# Recognition of an AhpD family alkylhydroperoxidase by a nanobody

A glutamine, able to both donate and accept hydrogen bonds, stood out on a largely nonpolar patch of the target, an AhpD family alkylhydroperoxidase from Actinomycetes. The binder was a 117-residue nanobody, numbered here sequentially rather than by an antibody scheme. Nothing was measured: the structures were predicted, and every statement about binding was inferred from them.

Target sequence: MATDHAHAGFDVPAGSDPLGRPVDGSLLGKFIGAAFDGCTSCQDAHLTILVQDAPTTARLVELACVGVQQAMGGLPANLTDLASSDPSSREFRLLVAAGLHEGNDVMWARCAEMAPVERRAAANTAADLLVGLMS

Starting nanobody: QLQLVESGGGLVQAGGSMRLSCAASGFNPGNVIGWHRQAPGKQRELVAKILSKNYTLDDSVKGRFTISRDNTKNTVYLQMNSLKVEDTAVYYCAAQNIFGDDGDDYWGQGTQVTVSS

Co-folded model of the target and the binder:
């Protein structure tokens, strides 16, 4: 991966895949940092790798939810409303709804069942939420 | 290593106002800054927290307290109005990673607020 810039580093807490698969926290920190800095070329480079890594993508969705809960005191209903015209991706909302209503292990499993293009949509929504909370 | 220093505490009459400050050595964008208080013989409780422009206030202080952040000074303020005797406590500033990992909180040393009737 050919990235030309350094970005703010984010220390991402290690998560637990229910099946014990590795989570790449360094990739998450770099992706979030590139997104926060608005560097679309670095963001896309990291995202290309991320979408092939289902456990790491699931962790990103989880981190976005944790961030929203921390910042706002709860998850707004629009983040799980599948009928919403909200700019958040449907793929993100599907994963969050699975985690809330069926359990976190179900959310991780459904992320693994998604195609890379679907994980890309969910990851972009997660990044947009985190950037919005921190800006 | 993030360092937090509280100031602004002291003695105030019930019904009065006071402003607490929490100065940080440097905030990163993912720091959630909170004010907590601990009255004698009680457990420490969250009063207010802020990340960027989003904030939360405990129900017991809504309408009386406000929290704000000045990024140019790396400082978070707690404005306390209509103070009551039950607001008497040591007030602590704390910083937490937005991702909520336990055990990674940073705490200041505390500032005493005493509300007299």
């Amino acid at each position: 991966m050919a990235t030309d810039h350094a970005h703010a580093g984010f220390d991402v807490p290690a998560g637990s895949d229910p099946l014990g698969r590795p989570v790449d926290g360094s990739l998450l920190g770099k992706f979030i940092g590139a997104a926060f800095d608005g560097c679309t070329s670095c963001q896309d480079a990291h995202l290309t790798i991320l979408v092939q890594d289902a456990p790491t993508t699931a962790r990103l969705v989880e981190l976005a939810c944790v961030g929203v809960q921390q910042a706002m005191g709860g998850l707004p209903a629009n983040l799980t409303d599948l009928a919403s015209s909200d700019p958040s991706s449907r793929e993100f909302r599907l994963l969050v709804a699975a985690g809330l209503h069926e359990g976190n292990d179900v959310m991780w499993a459904r992320c693994a069942e998604m195609a890379p293009v679907e994980r890309r949509a969910a990851a972009n929504t997660a990044a947009d939420l985190l950037v919005g909370l921190m800006s | 290593q993030l360092q937090l220093v509280e100031s602004g505490g002291g003695l105030v009459q019930a019904g009065g106002s006071m402003r607490l400050s929490c100065a940080a050595s440097g905030f990163n964008p993912g720091n959630v800054i909170g004010w907590h208080r601990q009255a004698p013989g009680k457990q420490r409780e969250l009063v207010a927290k802020i990340l960027s422009k989003n904030y939360t206030l405990d129900d017991s202080v809504k309408g009386r307290f406000t929290i704000s952040r000045d990024n140019t000074k790396n400082t978070v303020y707690l404005q306390m109005n209509s103070l009551k005797v039950e607001d008497t406590a040591v007030y602590y500033c704390a910083a937490q990673n937005i991702f909520g990992d336990d055990g990674d909180d940073y705490w200041g040393q505390g500032t005493q607020v005493t509300v007299s009737s």

The glutamine, Q70, initially formed hydrogen bonds with the binder's K49 in CDR2 and Q96 in CDR3. Around it, binder L51 and I98 met the target's helices, F99 lay among hydrophobic side chains, and P29 in CDR1 rested on target F36 and M134. Each variant was built on the current lead, the best design so far, and compared with it.

## 1. P29S and Y55P

The swaps P29S and Y55P appeared to compromise predicted binding, and the starting design stayed. Serine removed the CDR1 ring that had rested on target F36 and M134, while proline constrained CDR2 at a position without stable target contact. The variant could not be placed reliably, and either swap may have been responsible.

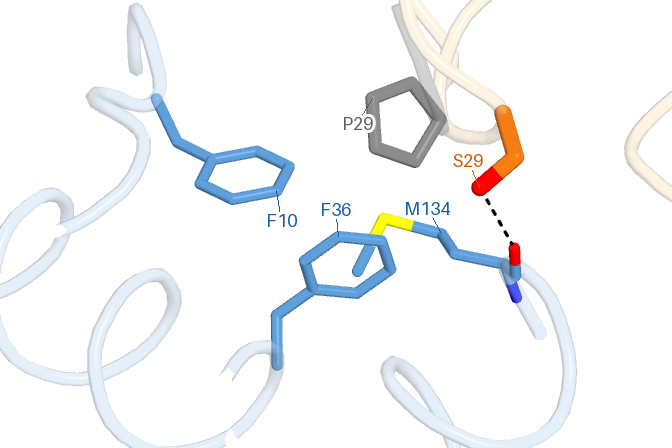
P29S beside target F10, F36 and M134, with the old side chain gray, the new one orange and the target's residues blue. Here and below, any dashes link polar atoms that lie close in one sampled model; a bond that most other predictions lack is treated as absent in the text.

## 2. S52W and G100L

Two swaps were made, S52W and G100L, and the computed outcome was a steep decline, so neither was kept. In CDR2, S52 had touched target M134 and hydrogen-bonded to the S135 backbone, while G100 in CDR3 had grazed target V66 and Q70. Added bulk may have crowded either spot, but no dependable complex emerged to show which.

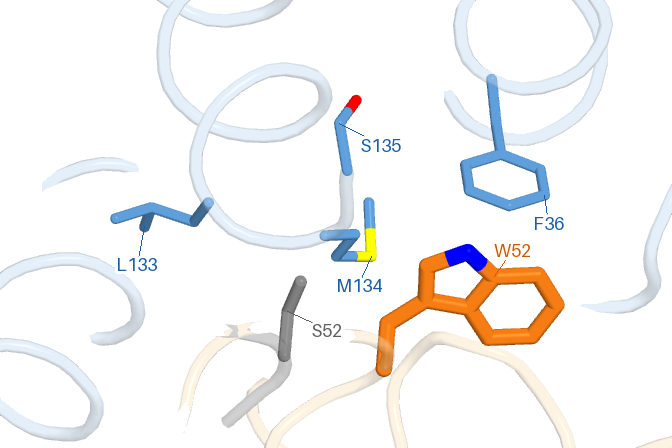
S52W near target F36, L133, M134 and S135.

## 3. S52R and T56V

The binder was altered by S52R and T56V, and its modelled grip tightened. R52 gave up the serine's hydrogen bond but lay against target M134 and S135. Valine, a nonpolar counterpart of threonine, turned a glancing contact into packing on target M72, which binder N54 now also reached. Better coverage by CDR2 plausibly explained the gain, and both swaps entered the current lead.

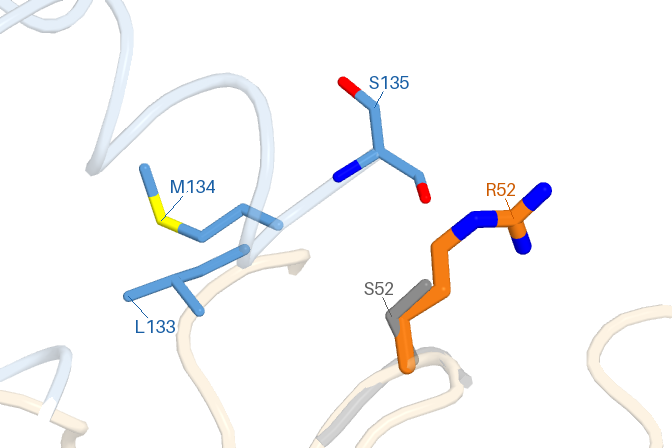
S52R with target L133, M134 and S135.

## 4. P29R, N54E and F99E

For P29R, N54E and F99E, predicted affinity was sharply down, and the variant was dropped. Charges replaced binder P29 on target F36, binder N54 on target A71 and M72, and binder F99 among target P13, I32, L63 and L130. No trustworthy arrangement remained. Burying a carboxylate in that last pocket was probably costly, although the swaps were not separated.

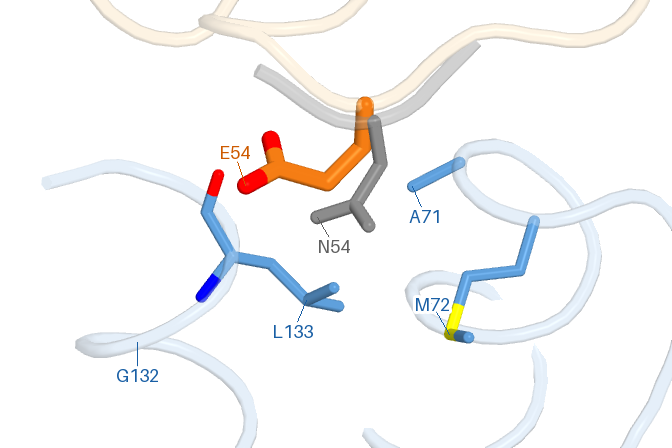
N54E, overlaid on the earlier design's pose, near target A71, M72, G132 and L133.

## 5. I98L and F99W

In the predictions, I98L with F99W appeared neutral, and the current lead stood. In CDR3, W99 kept the phenylalanine's partners, added target V12 and V66, and hydrogen-bonded to the backbone of target L63. Binder L98 retained target G67 but lost L133. The gain and the loss may have offset each other.

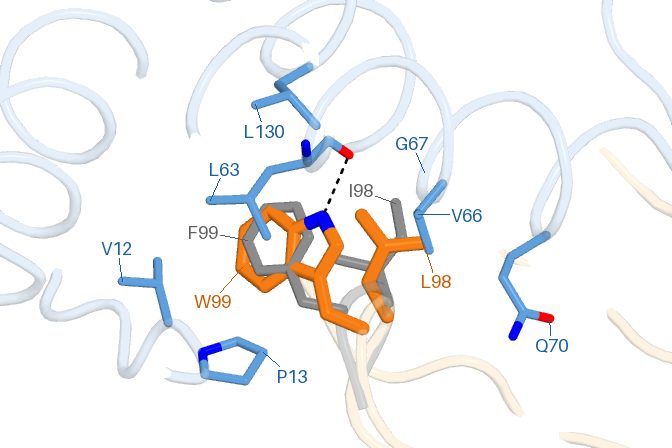
F99W and I98L among target V12, P13, L63, V66, G67 and L130.

## 6. V56F, I98L and G100E

The next variant carried V56F, I98L and G100E; the result was a large fall in expected binding, and it was discarded. Binder V56 had rested on target M72, I98 on target G67 and L133, and G100 had brushed target Q70. The new contacts could not be established. Since L98 had been tolerated beside W99, suspicion fell more on the bulky ring or the new charge.

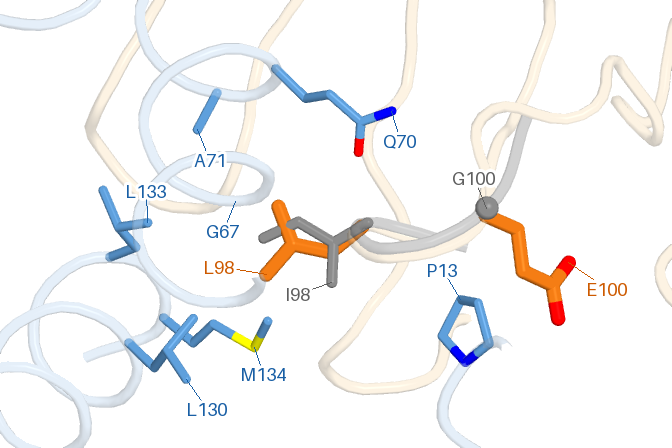
I98L and G100E near target P13, G67, Q70 and L133.

## 7. G30T and V32I

With G30T and V32I, the binder's predicted hold grew firmer. Both CDR1 swaps added a little reach. T30 packed against target F10, where glycine had only skimmed M134, and the binder's I32 met target Q70, where valine had had no lasting partner. Binder P29 also gained target F10. The wider footprint likely helped, and this variant became the current lead.

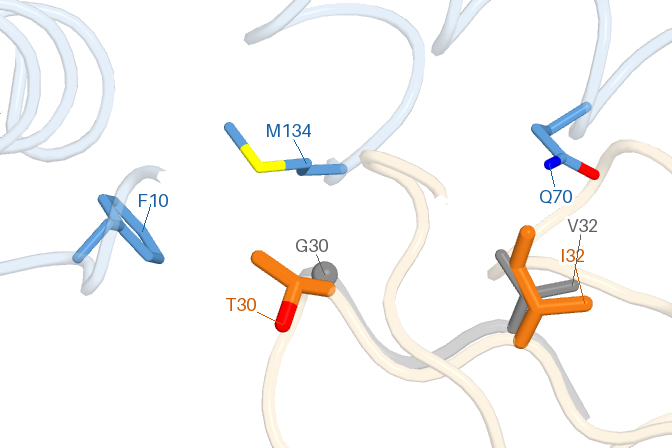
G30T and V32I with target F10, Q70 and M134.

## 8. Q96I and G100L

After Q96I and G100L, computed affinity was about level, and the pair was not adopted. Binder Q96 by now only grazed target Q70, as did its replacement, while L100 traded glycine's light touch on Q70 for packing on target P13. Leucine therefore fitted here, hinting that S52W had been the greater problem in variant 2, though the backgrounds differed.

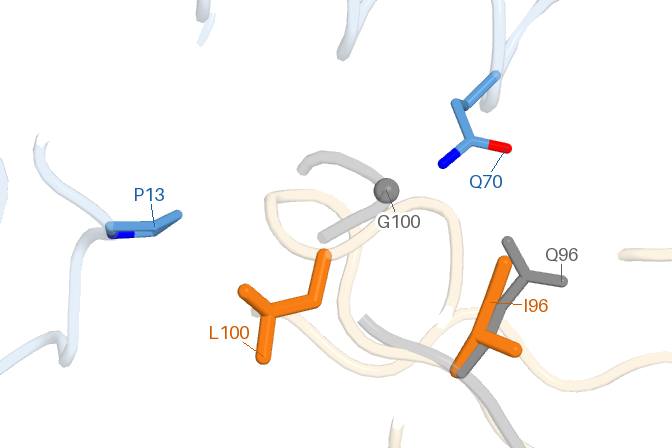
G100L and Q96I beside target P13 and Q70.

## 9. I32E and F99H

The binder swaps I32E and F99H appeared to compromise modelled binding severely and were abandoned. The isoleucine had leaned on target Q70, and the phenylalanine on target P13, L63 and L130. No reliable complex was found. Histidine kept a ring but a smaller, more polar one, and glutamate added a charge, so both may have undermined nonpolar packing.

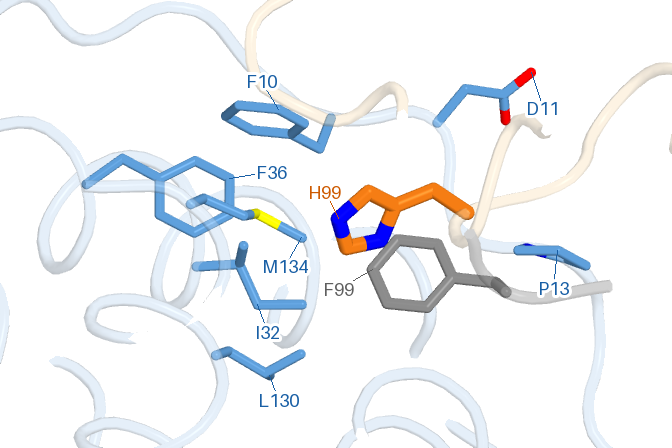
F99H near target F10, P13, I32, F36 and L130.

## 10. L51I and F99K

The binder received L51I and F99K, and the predicted outcome was a marked decline that left the current lead in place. Isoleucine moved the branch point of a CDR2 side chain that had packed on target A71 and L133. Lysine put a charge where F99 had met target P13, L63 and L130. That seemed the likelier cause, but the variant's placement was too uncertain to tell.

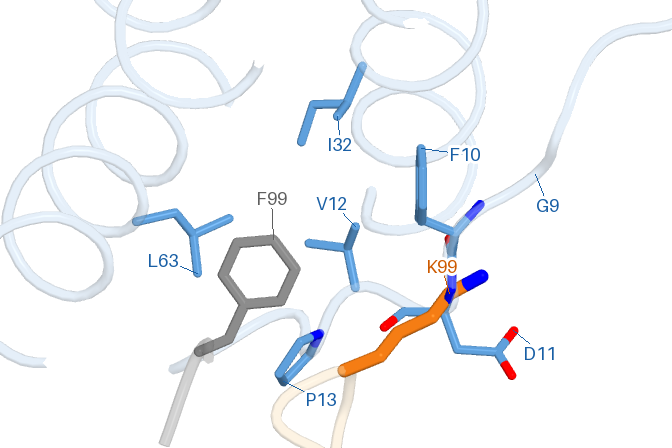
F99K, superimposed on the earlier design's pose, near target V12, P13, I32 and L63.

## 11. L51N and I98D

Altered by L51N and I98D, the binder had a much looser computed grip, and both swaps were rejected. Binder L51 and I98 had shared target L133, while also covering A71 and G67 respectively. An amide and a carboxylate would find few hydrogen-bonding partners on that surface, which may explain why no convincing binding mode appeared.

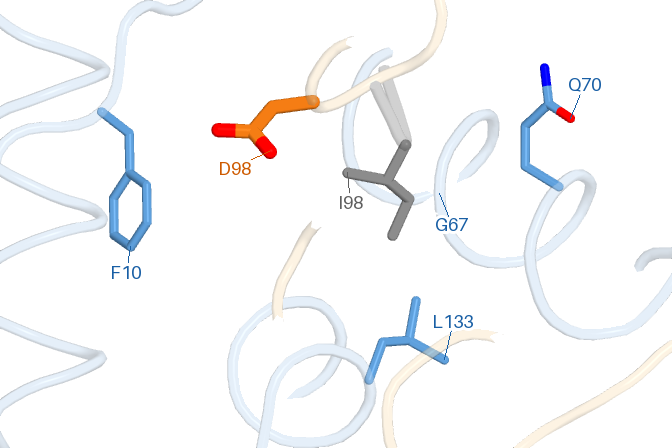
I98D, laid onto the earlier design's pose, with target F10, G67, Q70 and L133.

## 12. K49D and D101Q

For K49D and D101Q, expected affinity was far lower, and the variant was set aside. Binder K49 had hydrogen-bonded to both the backbone and the side chain of target Q70, whereas D101 in CDR3 had no regular target contact. The new complex was ill defined. Aspartate, short and unable to donate those bonds, was the more obvious suspect.

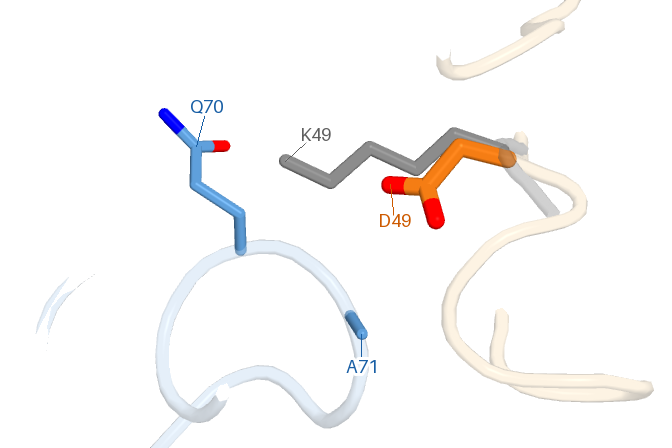
K49D, placed on the earlier design's pose, beside target Q70 and A71.

## 13. N97I, I98L and D101G

According to the predictions, N97I, I98L and D101G greatly weakened binding, and none was retained. Binder position 97 shifted its faint contact from target D11 to Q70, L98 kept target G67 but exchanged L133 for Q70 and M134, and position 101 stayed clear. The backbone of binder F99 gained a hydrogen bond to target Q70, but binder K49 lost its bond to that side chain. Binder P29 and N54 also lost target F10 and A71 respectively, suggesting that a rearranged CDR3 had unsettled the other loops.

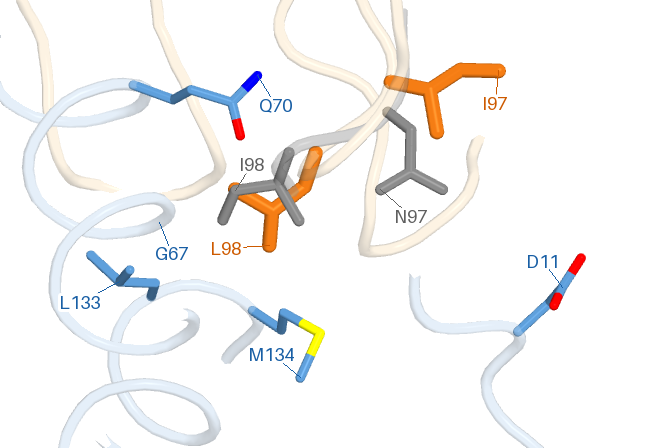
I98L and N97I with target D11, G67, Q70, L133 and M134.

## 14. K49L and R52Q

Two swaps, K49L and R52Q, were made in CDR2, and the outcome was a large drop in modelled binding, so the current lead remained. Q52 preserved the packing on target M134 and S135. L49, however, lost the hydrogen bonds to target Q70 and scarcely reached it, and binder P29 slipped off target F10. This again pointed to the lysine, without isolating it.

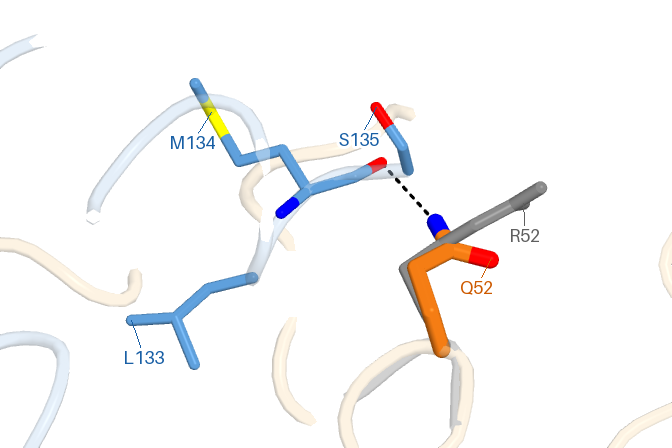
R52Q beside target L133, M134 and S135.

## 15. I98L, F99W and G103E

The binder was changed by I98L, F99W and G103E, and its predicted grip strengthened, making this the current lead. W99 added target V12, I32 and V66 to the phenylalanine's contacts and hydrogen-bonded to the target's L63 backbone, presumably through its indole NH. Binder L98 kept target G67 and lost L133.

The same pair had been neutral in variant 5, so the difference may have come from G103E or from the CDR1 swaps acquired since. Binder position 103 had no stable target contact before or after, and the contacts did not settle the matter.

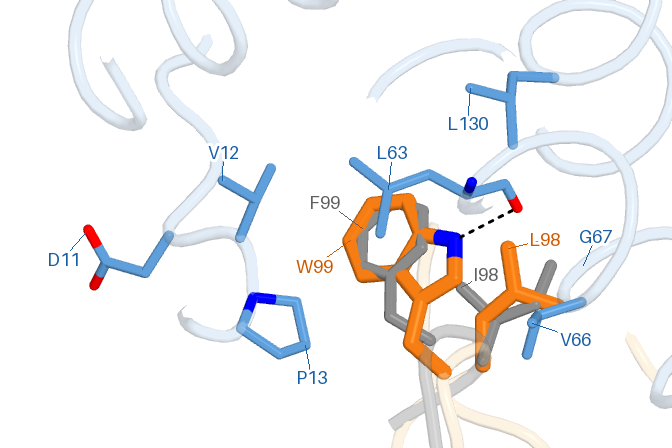
F99W and I98L with target D11, V12, P13, L63, V66, G67 and L130.

## 16. R52G and L98I

With R52G and L98I, computed affinity went down, and neither was carried forward. Binder R52 had packed against target M134 and S135 and by now also hydrogen-bonded to the M134 backbone; glycine merely brushed target L133 and S135. Either residue at binder position 98 touched target G67, so losing the arginine was the likelier cause.

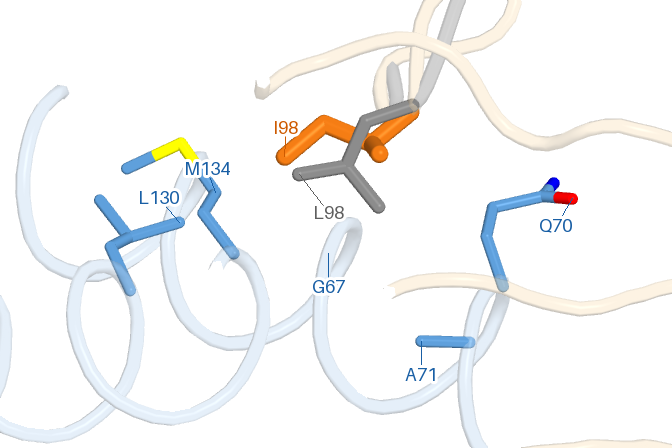
L98I near target G67, Q70, A71, L130 and M134.

## 17. P29L, K49L and V56N

Together, P29L, K49L and V56N appeared to damage predicted binding badly, and the variant was not kept. Binder P29 had covered target F10, F36 and M134, K49 had bonded to target Q70, and V56 had rested on target M72. With all three disturbed and no credible complex to inspect, the loss could not be apportioned.

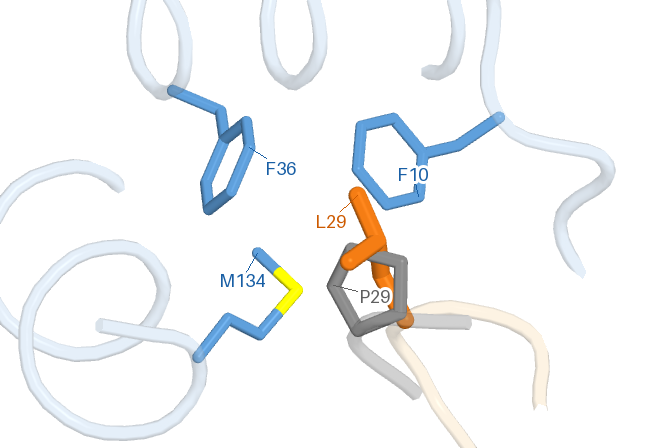
P29L with target F10, F36 and M134.

## The resulting design and what the site favored

The best design overall was variant 15, with far better predicted binding than the start. It carried G30T, V32I, S52R, T56V, I98L, F99W and G103E.

Final nanobody: QLQLVESGGGLVQAGGSMRLSCAASGFNPTNIIGWHRQAPGKQRELVAKILRKNYVLDDSVKGRFTISRDNTKNTVYLQMNSLKVEDTAVYYCAAQNLWGDDEDDYWGQGTQVTVSS

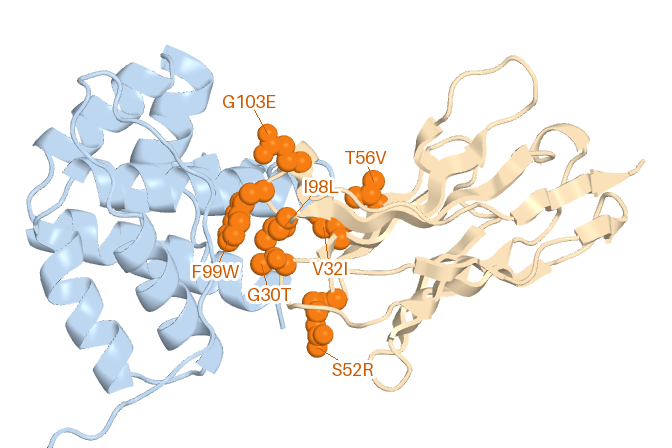
The final complex, with the target pale blue, the binder pale orange and the side chains that differ from the start as orange spheres.

The predictions favored hydrogen bonds to target Q70 surrounded by nonpolar packing. Binder K49 and Q96 supplied those bonds, with the binder's I32 packed alongside. Every variant that replaced the lysine fared far worse, always in company with other swaps, whereas Q96 appeared replaceable.

At binder position 99, the models preferred a large aromatic, phenylalanine or tryptophan, for the pocket around target P13, L63 and L130. Aliphatic residues suited binder positions 51, 56 and 98, over target A71, M72 and G67 respectively. Binder P29 and T30 covered target F10, and a long side chain at 52, arginine in the best design, lay along target M134 and S135.

The predictions argued against charged or strongly polar side chains at binder positions 32, 51, 98 and 99, against replacing P29 or K49, and against glycine or tryptophan at 52. Because every variant combined swaps, these preferences remained inferences.